User: The target is mammalian galectin-7, a galactoside-binding protein. The site is mostly beta strand, with a hydrophobic patch flanked by charged residues, and the binder is an antibody Fv.

Target sequence: MSATHHKTPLPQGVRLGTVMRIRGVVPDQAGRFHVNLLCGEEQEADAALHFNPRLDTSEVVFNTKQQGKWGREERGTGIPFQRGQPFEVLIITTEEGFKTVIGDDEYLHFHHRMPSSNVRSVEVGGDVQLHSVKIF

Starting design: VH: EVQLVQSGAEVKKPGESLKISCKGSGYKFKLSAIGWVRQMPGKGLEWMGLINPSDSYTEYSPSFQGQVTISADKSITTAYLQWSSLKASDTAMYYCARSLIYLPGPYKSWGQGTLVTVSS VL: DIVMTQTPLSSPVTLGQPASISCRSSQSLEYILGFLLLSWLQQRPGQPPRLLIYEADERKSGVPDRFSGSGAGTDFTLKISRVEAEDVGVYYCMQGLQLPFTFGGGTKVEIK

Co-folded model of the target and the binder:
């Protein structure tokens, strides 16, 4: 099974109320995958959000990356993903942070650590069969 | 499974009050808007308005503004459509429907309908 | 208000043959990044409406692939590639771009 790497440009960035909808399927043998809100197109661009479901350890990790360094990890309660199953994640831009909604349930509200207006792309990678990324 | 279960059919006389209900299950009630849609006998669909139950925000179609009251009780996951004084022209089927509040999206789930008959 | 105009009003179709339903809006239904906020609903005799297509061309889970939607700007089409007996009913388009939400007048699909 080959790892996914997909990037959707956001040339006008995100603003209050922007919703990013990610749909896909978790492969049967998935370890982990991620959704990054990147502040540039370069390989080591800062990440305003790193959203990292980990099927291998049954946790979901949230972080930022600035100038090549990871910040403090935050974790949600439970893992709302299952190997072999489809999923839908909404990442909603609020004044206070990025709110994640998974399967019609609010999962975690990750407070901003850098301006959300810096976001320039959505990157999806790792062990995931990506079906779509849509920005509203 | 998302379900919207509406109250039963009503037979009323002109001038009487009425409150019909739409009880939701299988989703987070606070993450949804509930809309009301009228269908007069043999006619098409007419959007009446909506409510966001989390903050009680309501919007009405101009055609129904002042004619009905839309409300909700989030403690029992129920939305309501209410008339203070029914008219014979209120005879119709009334549907509730659910959308998400975060997306500009469609009504993905519909109630079974409540038939309201108003006659002398 | 956005006016939604459907044609035809009635579409009698031989079983197994295609049907095509048109919906026109009085203004563009394009949302951010080109998404089209147009839905198609089906109402079978004696039943509530149900969602078939949203965002102009996205099929709701569980809807047969013989249903497809297309369109751009103000002109939208629902196609049924091979009409089955269970497809009898009235079909509505609905715009979700601005309040008040509005519906087309409906198209009755029936077997001739």

How does this design sit on the site?

Expert: Every structure and outcome here is a computed prediction, with no assay behind it. Numbering runs sequentially along each chain, and I label binder residues heavy or light.

In CDR-H3, heavy Tyr102 and Leu103 cover the target's hydrophobic Val19, Leu90, Ile92 and Val101. CDR-L1 meets the target's C-terminal Lys134, Ile135 and Phe136. Light Glu55 pairs with target Arg21 and Lys134, and heavy Arg98 with target Asp104. Each trial is compared with the parent, meaning the best design so far.

User: Should I prioritize serine in place of heavy Lys28, together with arginine in place of heavy Leu100?

Expert: Yes, predicted binding rises, and this becomes the parent. In CDR-H1, heavy Lys28 rests against target Asp105, whereas serine only grazes target Asp104 and Asp105. In CDR-H3, heavy Leu100 hardly reaches target Asp104, but arginine forms salt bridges with it and with target Glu88. Bringing a positive charge to these acids is a plausible source of the gain, though the trial does not separate the mutations.

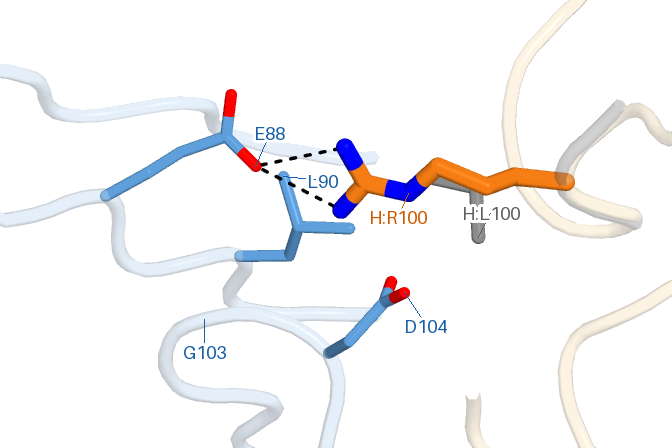
Arginine in place of heavy Leu100, with the old side chain gray, the new one orange, and target Glu88, Leu90, Gly103 and Asp104 blue. In every panel, a dashed line is a polar contact in that particular model; some don't hold up in repeat predictions, and the text doesn't count them.

User: If we introduce phenylalanine in place of light Leu33, should we expect an improvement?

Expert: No, expect no meaningful change, so the parent stays. Both side chains lie against target Ile135 from CDR-L1, and the larger ring finds no new partner.

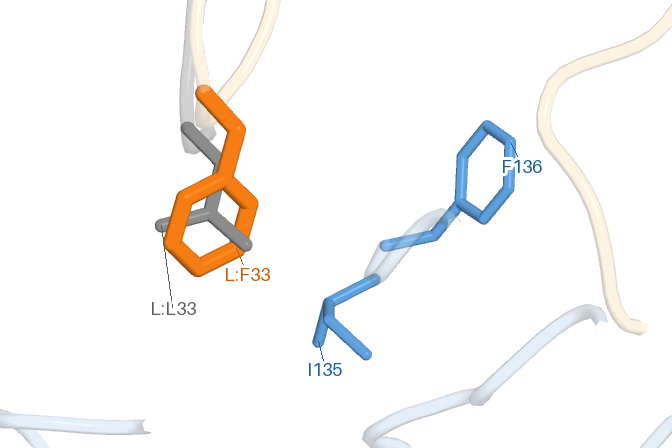
Phenylalanine in place of light Leu33, beside target Ile135 and Phe136.

User: Compared with the parent, does threonine in place of heavy Ser28 improve binding?

Expert: No, predicted binding is on a par, and serine stays. Where serine makes only glancing contact, threonine hydrogen-bonds to target Asp105 and the backbone of target Asp104. Meanwhile, heavy Arg100 loses its salt bridge to target Asp104, so the gains and the loss may cancel.

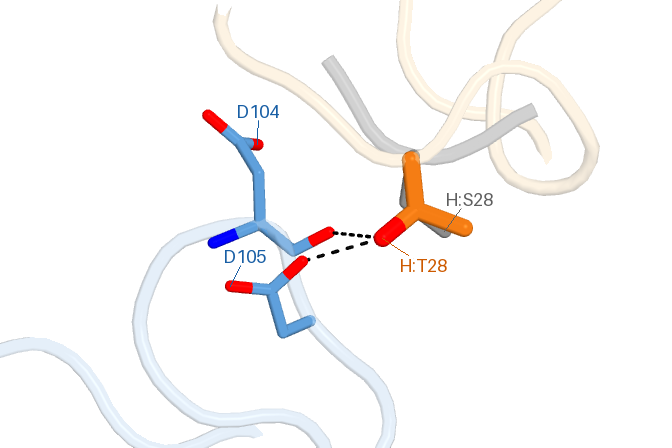
Threonine in place of heavy Ser28, beside target Asp104 and Asp105.

User: Should I prioritize isoleucine in place of heavy Ser28?

Expert: No, predicted binding falls sharply, and the parent is kept. Serine sits at the edge of target Asp104 and Asp105, but the isoleucine variant cannot be placed reliably on the target, so its contacts are unknown. Threonine is also branched and is tolerated, which suggests that the trouble is a larger, wholly nonpolar side chain beside these acids.

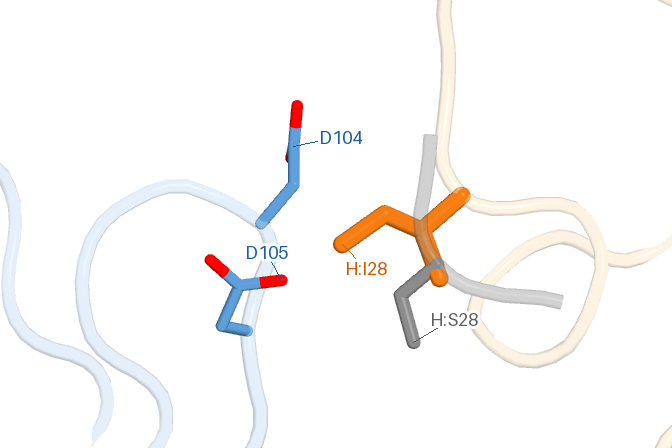
Isoleucine in place of heavy Ser28, shown with target Asp104 and Asp105.

User: With methionine in place of heavy Tyr102, should we expect a better binder?

Expert: No, expect a large decline, so tyrosine stays. In the parent, it lies against target Ile92 and hydrogen-bonds to target Lys99. Methionine gives no trustworthy model of the complex. I infer that this spot suits a rigid ring with a polar tip, and flexible methionine supplies neither.

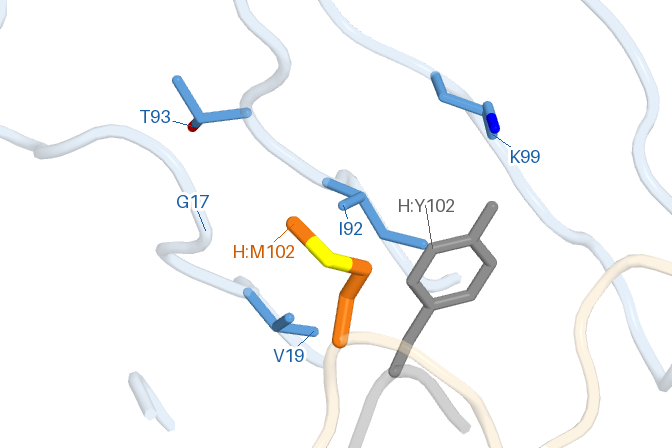
Methionine in place of heavy Tyr102, shown with target Gly17, Val19, Ile92, Thr93 and Lys99.

User: Does the version with asparagine in place of light Leu33 bind better than the parent?

Expert: Yes, predicted binding improves, and asparagine is carried forward. Leucine simply leans on target Ile135, while asparagine hydrogen-bonds to that residue's backbone. An amide side chain can satisfy exposed backbone groups, which may explain the advantage. The gain comes even though heavy Arg100 loses its salt bridge to target Asp104 and sits near the like charge of target Arg21.

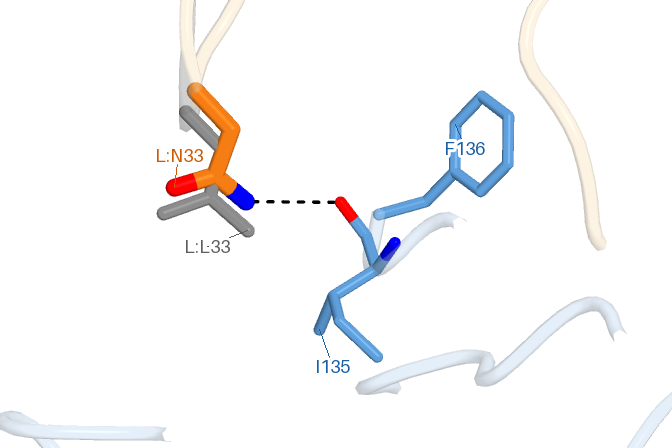
Asparagine in place of light Leu33, beside target Ile135 and Phe136.

User: Is valine in place of light Asn33 worth prioritizing?

Expert: No, predicted binding falls, and asparagine stays. Valine loses the hydrogen bond to target Ile135 and makes no lasting contact. Elsewhere, heavy Leu103 comes off target Leu90, and heavy Pro104 off target Phe136. Target Arg23 gains a salt bridge with light Glu55 and is no longer near heavy Lys108, but that apparently does not compensate. With leucine and phenylalanine also falling short, this position seems to reward hydrogen bonding over hydrophobic bulk.

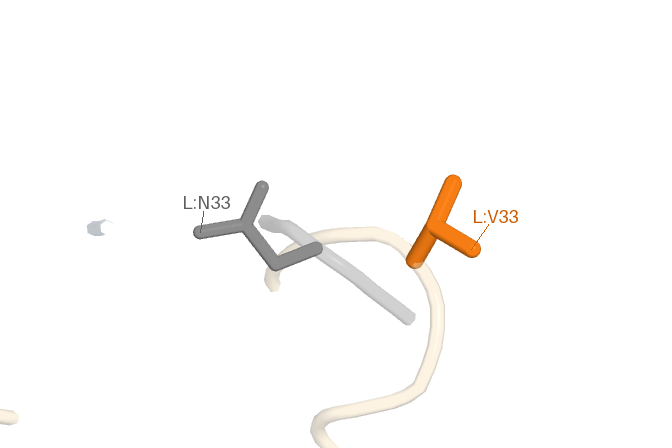
Valine in place of light Asn33, with the old binder overlaid on the new pose and no target residue near enough to draw.

User: If we put isoleucine in place of light Phe35, should the binder improve?

Expert: Yes, improvement is expected, and this is the new parent. Phenylalanine in this CDR-L1 position touches target Lys134 and Phe136, while isoleucine keeps only the latter. Light Tyr31 now also settles against target Phe136, although heavy Leu31 loses contact with target Val101 and Glu106. The smaller side chain may let the loop fit better around the target's terminal ring.

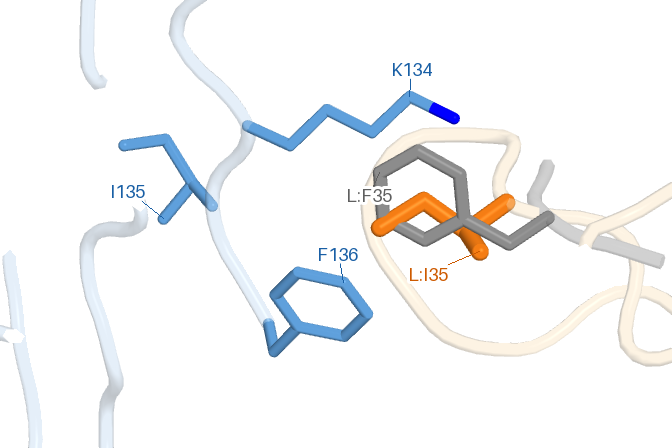
Isoleucine in place of light Phe35, beside target Lys134, Ile135 and Phe136.

User: Against the parent, is binding better with leucine in place of heavy Pro53 and tyrosine in place of light Ile32?

Expert: Yes, computed binding improves, and both mutations are carried forward. Heavy position 53, in CDR-H2, has no consistent target contact with either residue. Light Tyr32 keeps isoleucine's contact with target Phe136 and also reaches target Arg15, to which light Tyr31 gains a hydrogen bond. Aromatic rings sit well against arginine, so the light mutation offers the more visible explanation, but an indirect contribution from the heavy one remains possible.

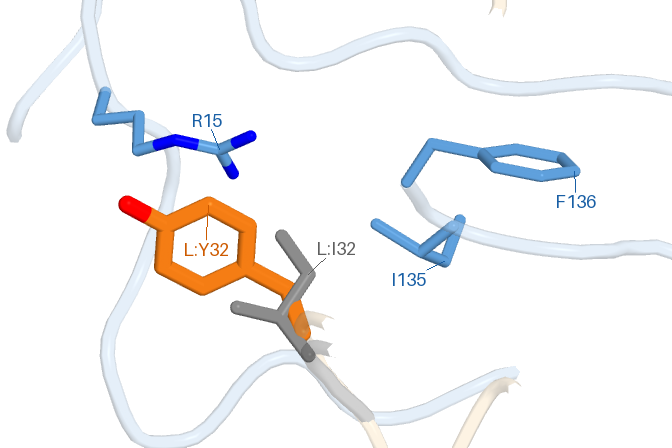
Tyrosine in place of light Ile32, beside target Arg15, Ile135 and Phe136.

User: Should I prioritize leucine in place of light Glu55, with alanine in place of light Glu58?

Expert: No, predicted binding drops steeply, and both CDR-L2 glutamates stay. Light Glu55 forms salt bridges with target Arg21 and Lys134, and light Glu58 with that same lysine. Leucine preserves only the contact with target Phe136, and alanine has no steady partner. The heavy chain loosens too: its Leu31, Arg98 and Leu103 lose their contacts with target Asp105, Asp104 and Val19, respectively. This basic patch probably needs acidic partners, though the loss cannot be assigned to either glutamate alone.

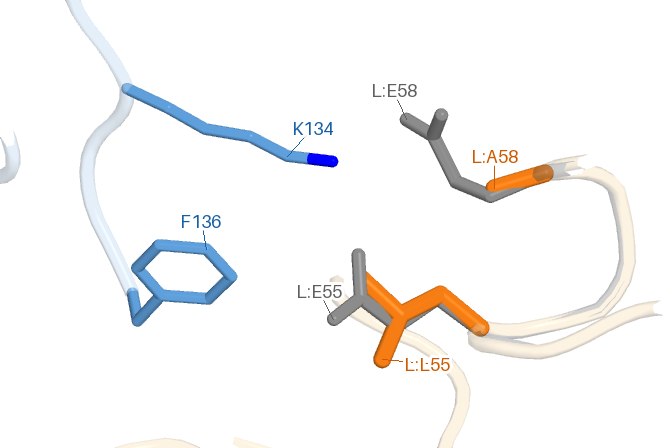
Leucine in place of light Glu55 and alanine in place of light Glu58, shown with target Lys134 and Phe136 and the old binder overlaid on the new pose.

User: Should we expect a gain from leucine in place of both light Tyr31 and light Ile35?

Expert: No, expect a large decline, so the parent stands. Light Tyr31 hydrogen-bonds to target Arg15 and presses against target Phe136, while leucine there only brushes the phenylalanine. Light Leu35 keeps contact with target Phe136 and adds target Lys134, and light Tyr32 gains a hydrogen bond to the backbone of target Phe136. Losing the tyrosine therefore looks the likelier cause, but neither mutation is tested alone.

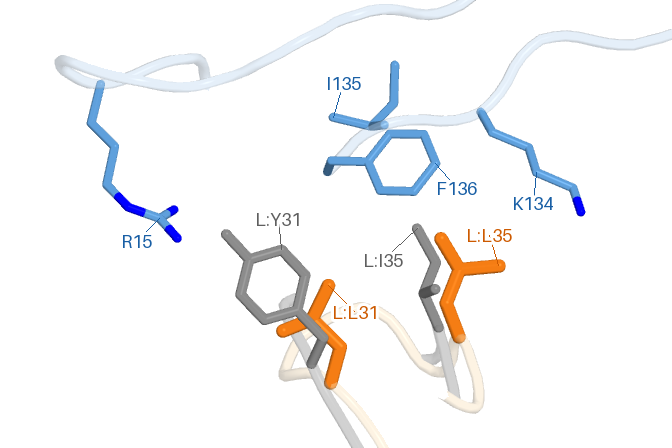
Leucine in place of both light Tyr31 and light Ile35, beside target Arg15, Lys134, Ile135 and Phe136.

User: Does arginine in place of light Tyr32 improve on the parent?

Expert: No, modelled binding is about level, and tyrosine stays. Arginine still lies against target Phe136 and adds a hydrogen bond to its backbone. However, it gives up the contact with target Arg15, and light Tyr31 loses its hydrogen bond to that residue. It appears to be an even trade.

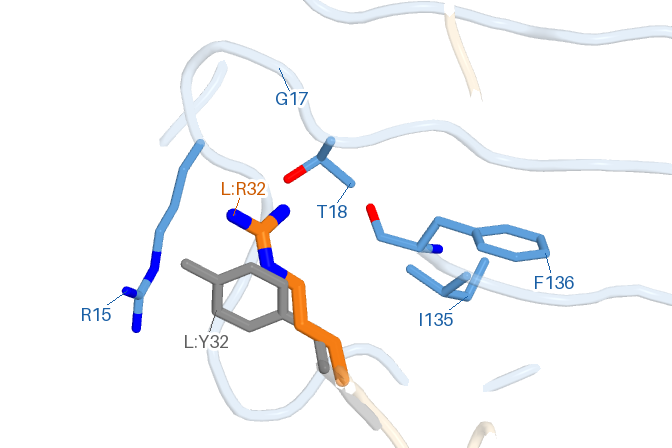
Arginine in place of light Tyr32, shown with target Arg15, Gly17, Thr18, Ile135 and Phe136.

User: Would you prioritize histidine in place of light Tyr32?

Expert: There is no particular reason to, as predicted binding is essentially unchanged, and the parent is kept. Like tyrosine, histidine touches target Arg15 and Phe136, and it adds a hydrogen bond to the arginine. The smaller ring seems to do the same job, with no evident benefit from the extra bond.

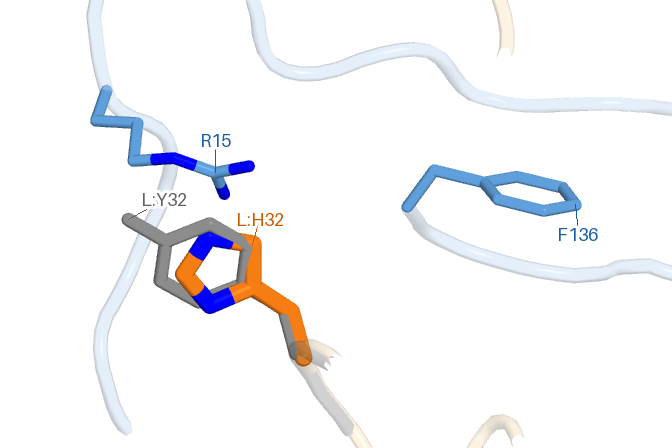
Histidine in place of light Tyr32, beside target Arg15 and Phe136.

User: If we introduce glutamine in place of both light Tyr31 and light Glu58, should we expect improvement?

Expert: No, expect a decline, and neither mutation is kept. Light Gln31 still touches target Phe136 but lacks tyrosine's hydrogen bond to target Arg15. Neutral light Gln58 only skims target Lys134, where glutamate forms a salt bridge. Light Tyr32 also shifts from target Phe136 to target Gln12, and light Asn33 loses its bond to the backbone of target Ile135. Both the missing charge and a disturbed CDR-L1 could contribute.

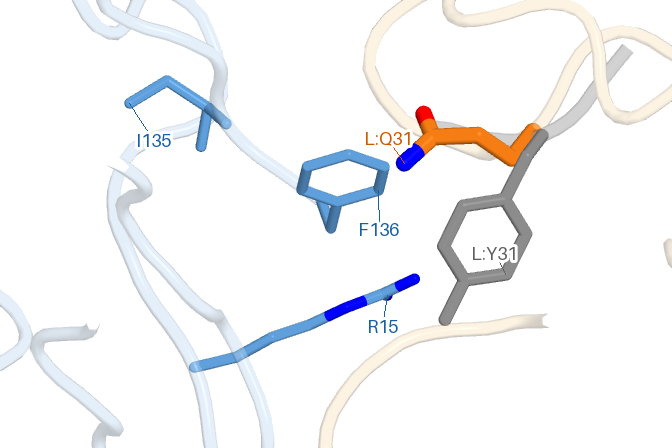
Glutamine in place of light Tyr31, beside target Arg15, Ile135 and Phe136.

User: Compared with the parent, is binding improved by glutamate in place of heavy Tyr27?

Expert: No, predicted binding is comparable, so tyrosine stays. This CDR-H1 residue grazes target Asp104 as tyrosine and target Asp105 as glutamate. It is probably too peripheral for the added negative charge to matter.

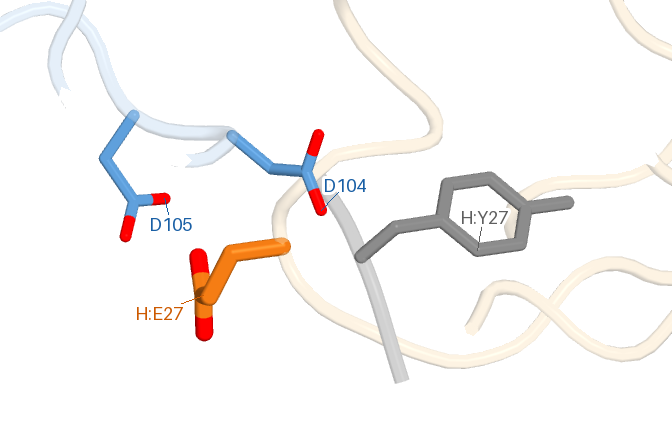
Glutamate in place of heavy Tyr27, shown with target Asp104 and Asp105.

User: Which design comes out best overall?

Expert: The current parent, which is predicted to bind far better than the start. It carries heavy Ser28, Leu53 and Arg100, and light Tyr32, Asn33 and Ile35, and its interface is modelled with confidence.

Final design: VH: EVQLVQSGAEVKKPGESLKISCKGSGYSFKLSAIGWVRQMPGKGLEWMGLINLSDSYTEYSPSFQGQVTISADKSITTAYLQWSSLKASDTAMYYCARSRIYLPGPYKSWGQGTLVTVSS VL: DIVMTQTPLSSPVTLGQPASISCRSSQSLEYYNGILLLSWLQQRPGQPPRLLIYEADERKSGVPDRFSGSGAGTDFTLKISRVEAEDVGVYYCMQGLQLPFTFGGGTKVEIK

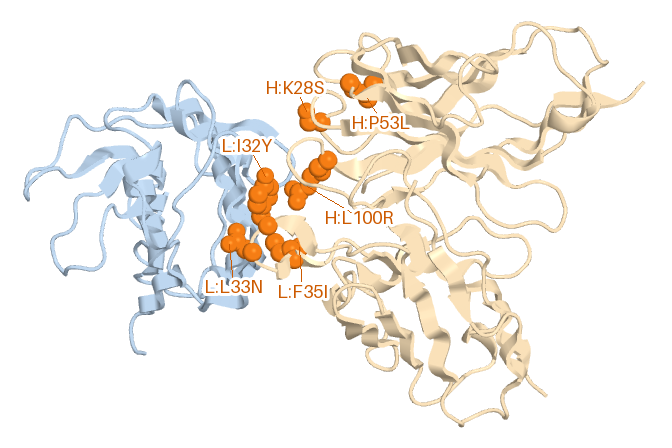
The whole final complex, with the target pale blue, the binder pale orange, and side chains that differ from the start as orange spheres.

User: What does this target want from a binder?

Expert: The predictions favor a hydrophobic center with matched charges on either side. Heavy Tyr102 and Leu103 cover the nonpolar patch, with the tyrosine also hydrogen-bonding to target Lys99 and Glu106. Heavy Arg98 and Arg100 meet the acidic region at target Glu88 and Asp104, while light Glu55 and Glu58 meet the basic region at target Arg21 and Lys134.

Around the target's C-terminus, they favor tyrosine at light 31, a backbone-bonding asparagine at light 33, and isoleucine over phenylalanine at light 35. Light 32 is more permissive, accepting tyrosine, histidine or arginine. Heavy 28 suits a small polar residue, and heavy 27 tolerates glutamate.

They argue against isoleucine at heavy 28, methionine at heavy 102, hydrophobic residues at light 33, and removing both CDR-L2 acids. Replacing light Tyr31 also looks risky, although that evidence comes only from paired mutations.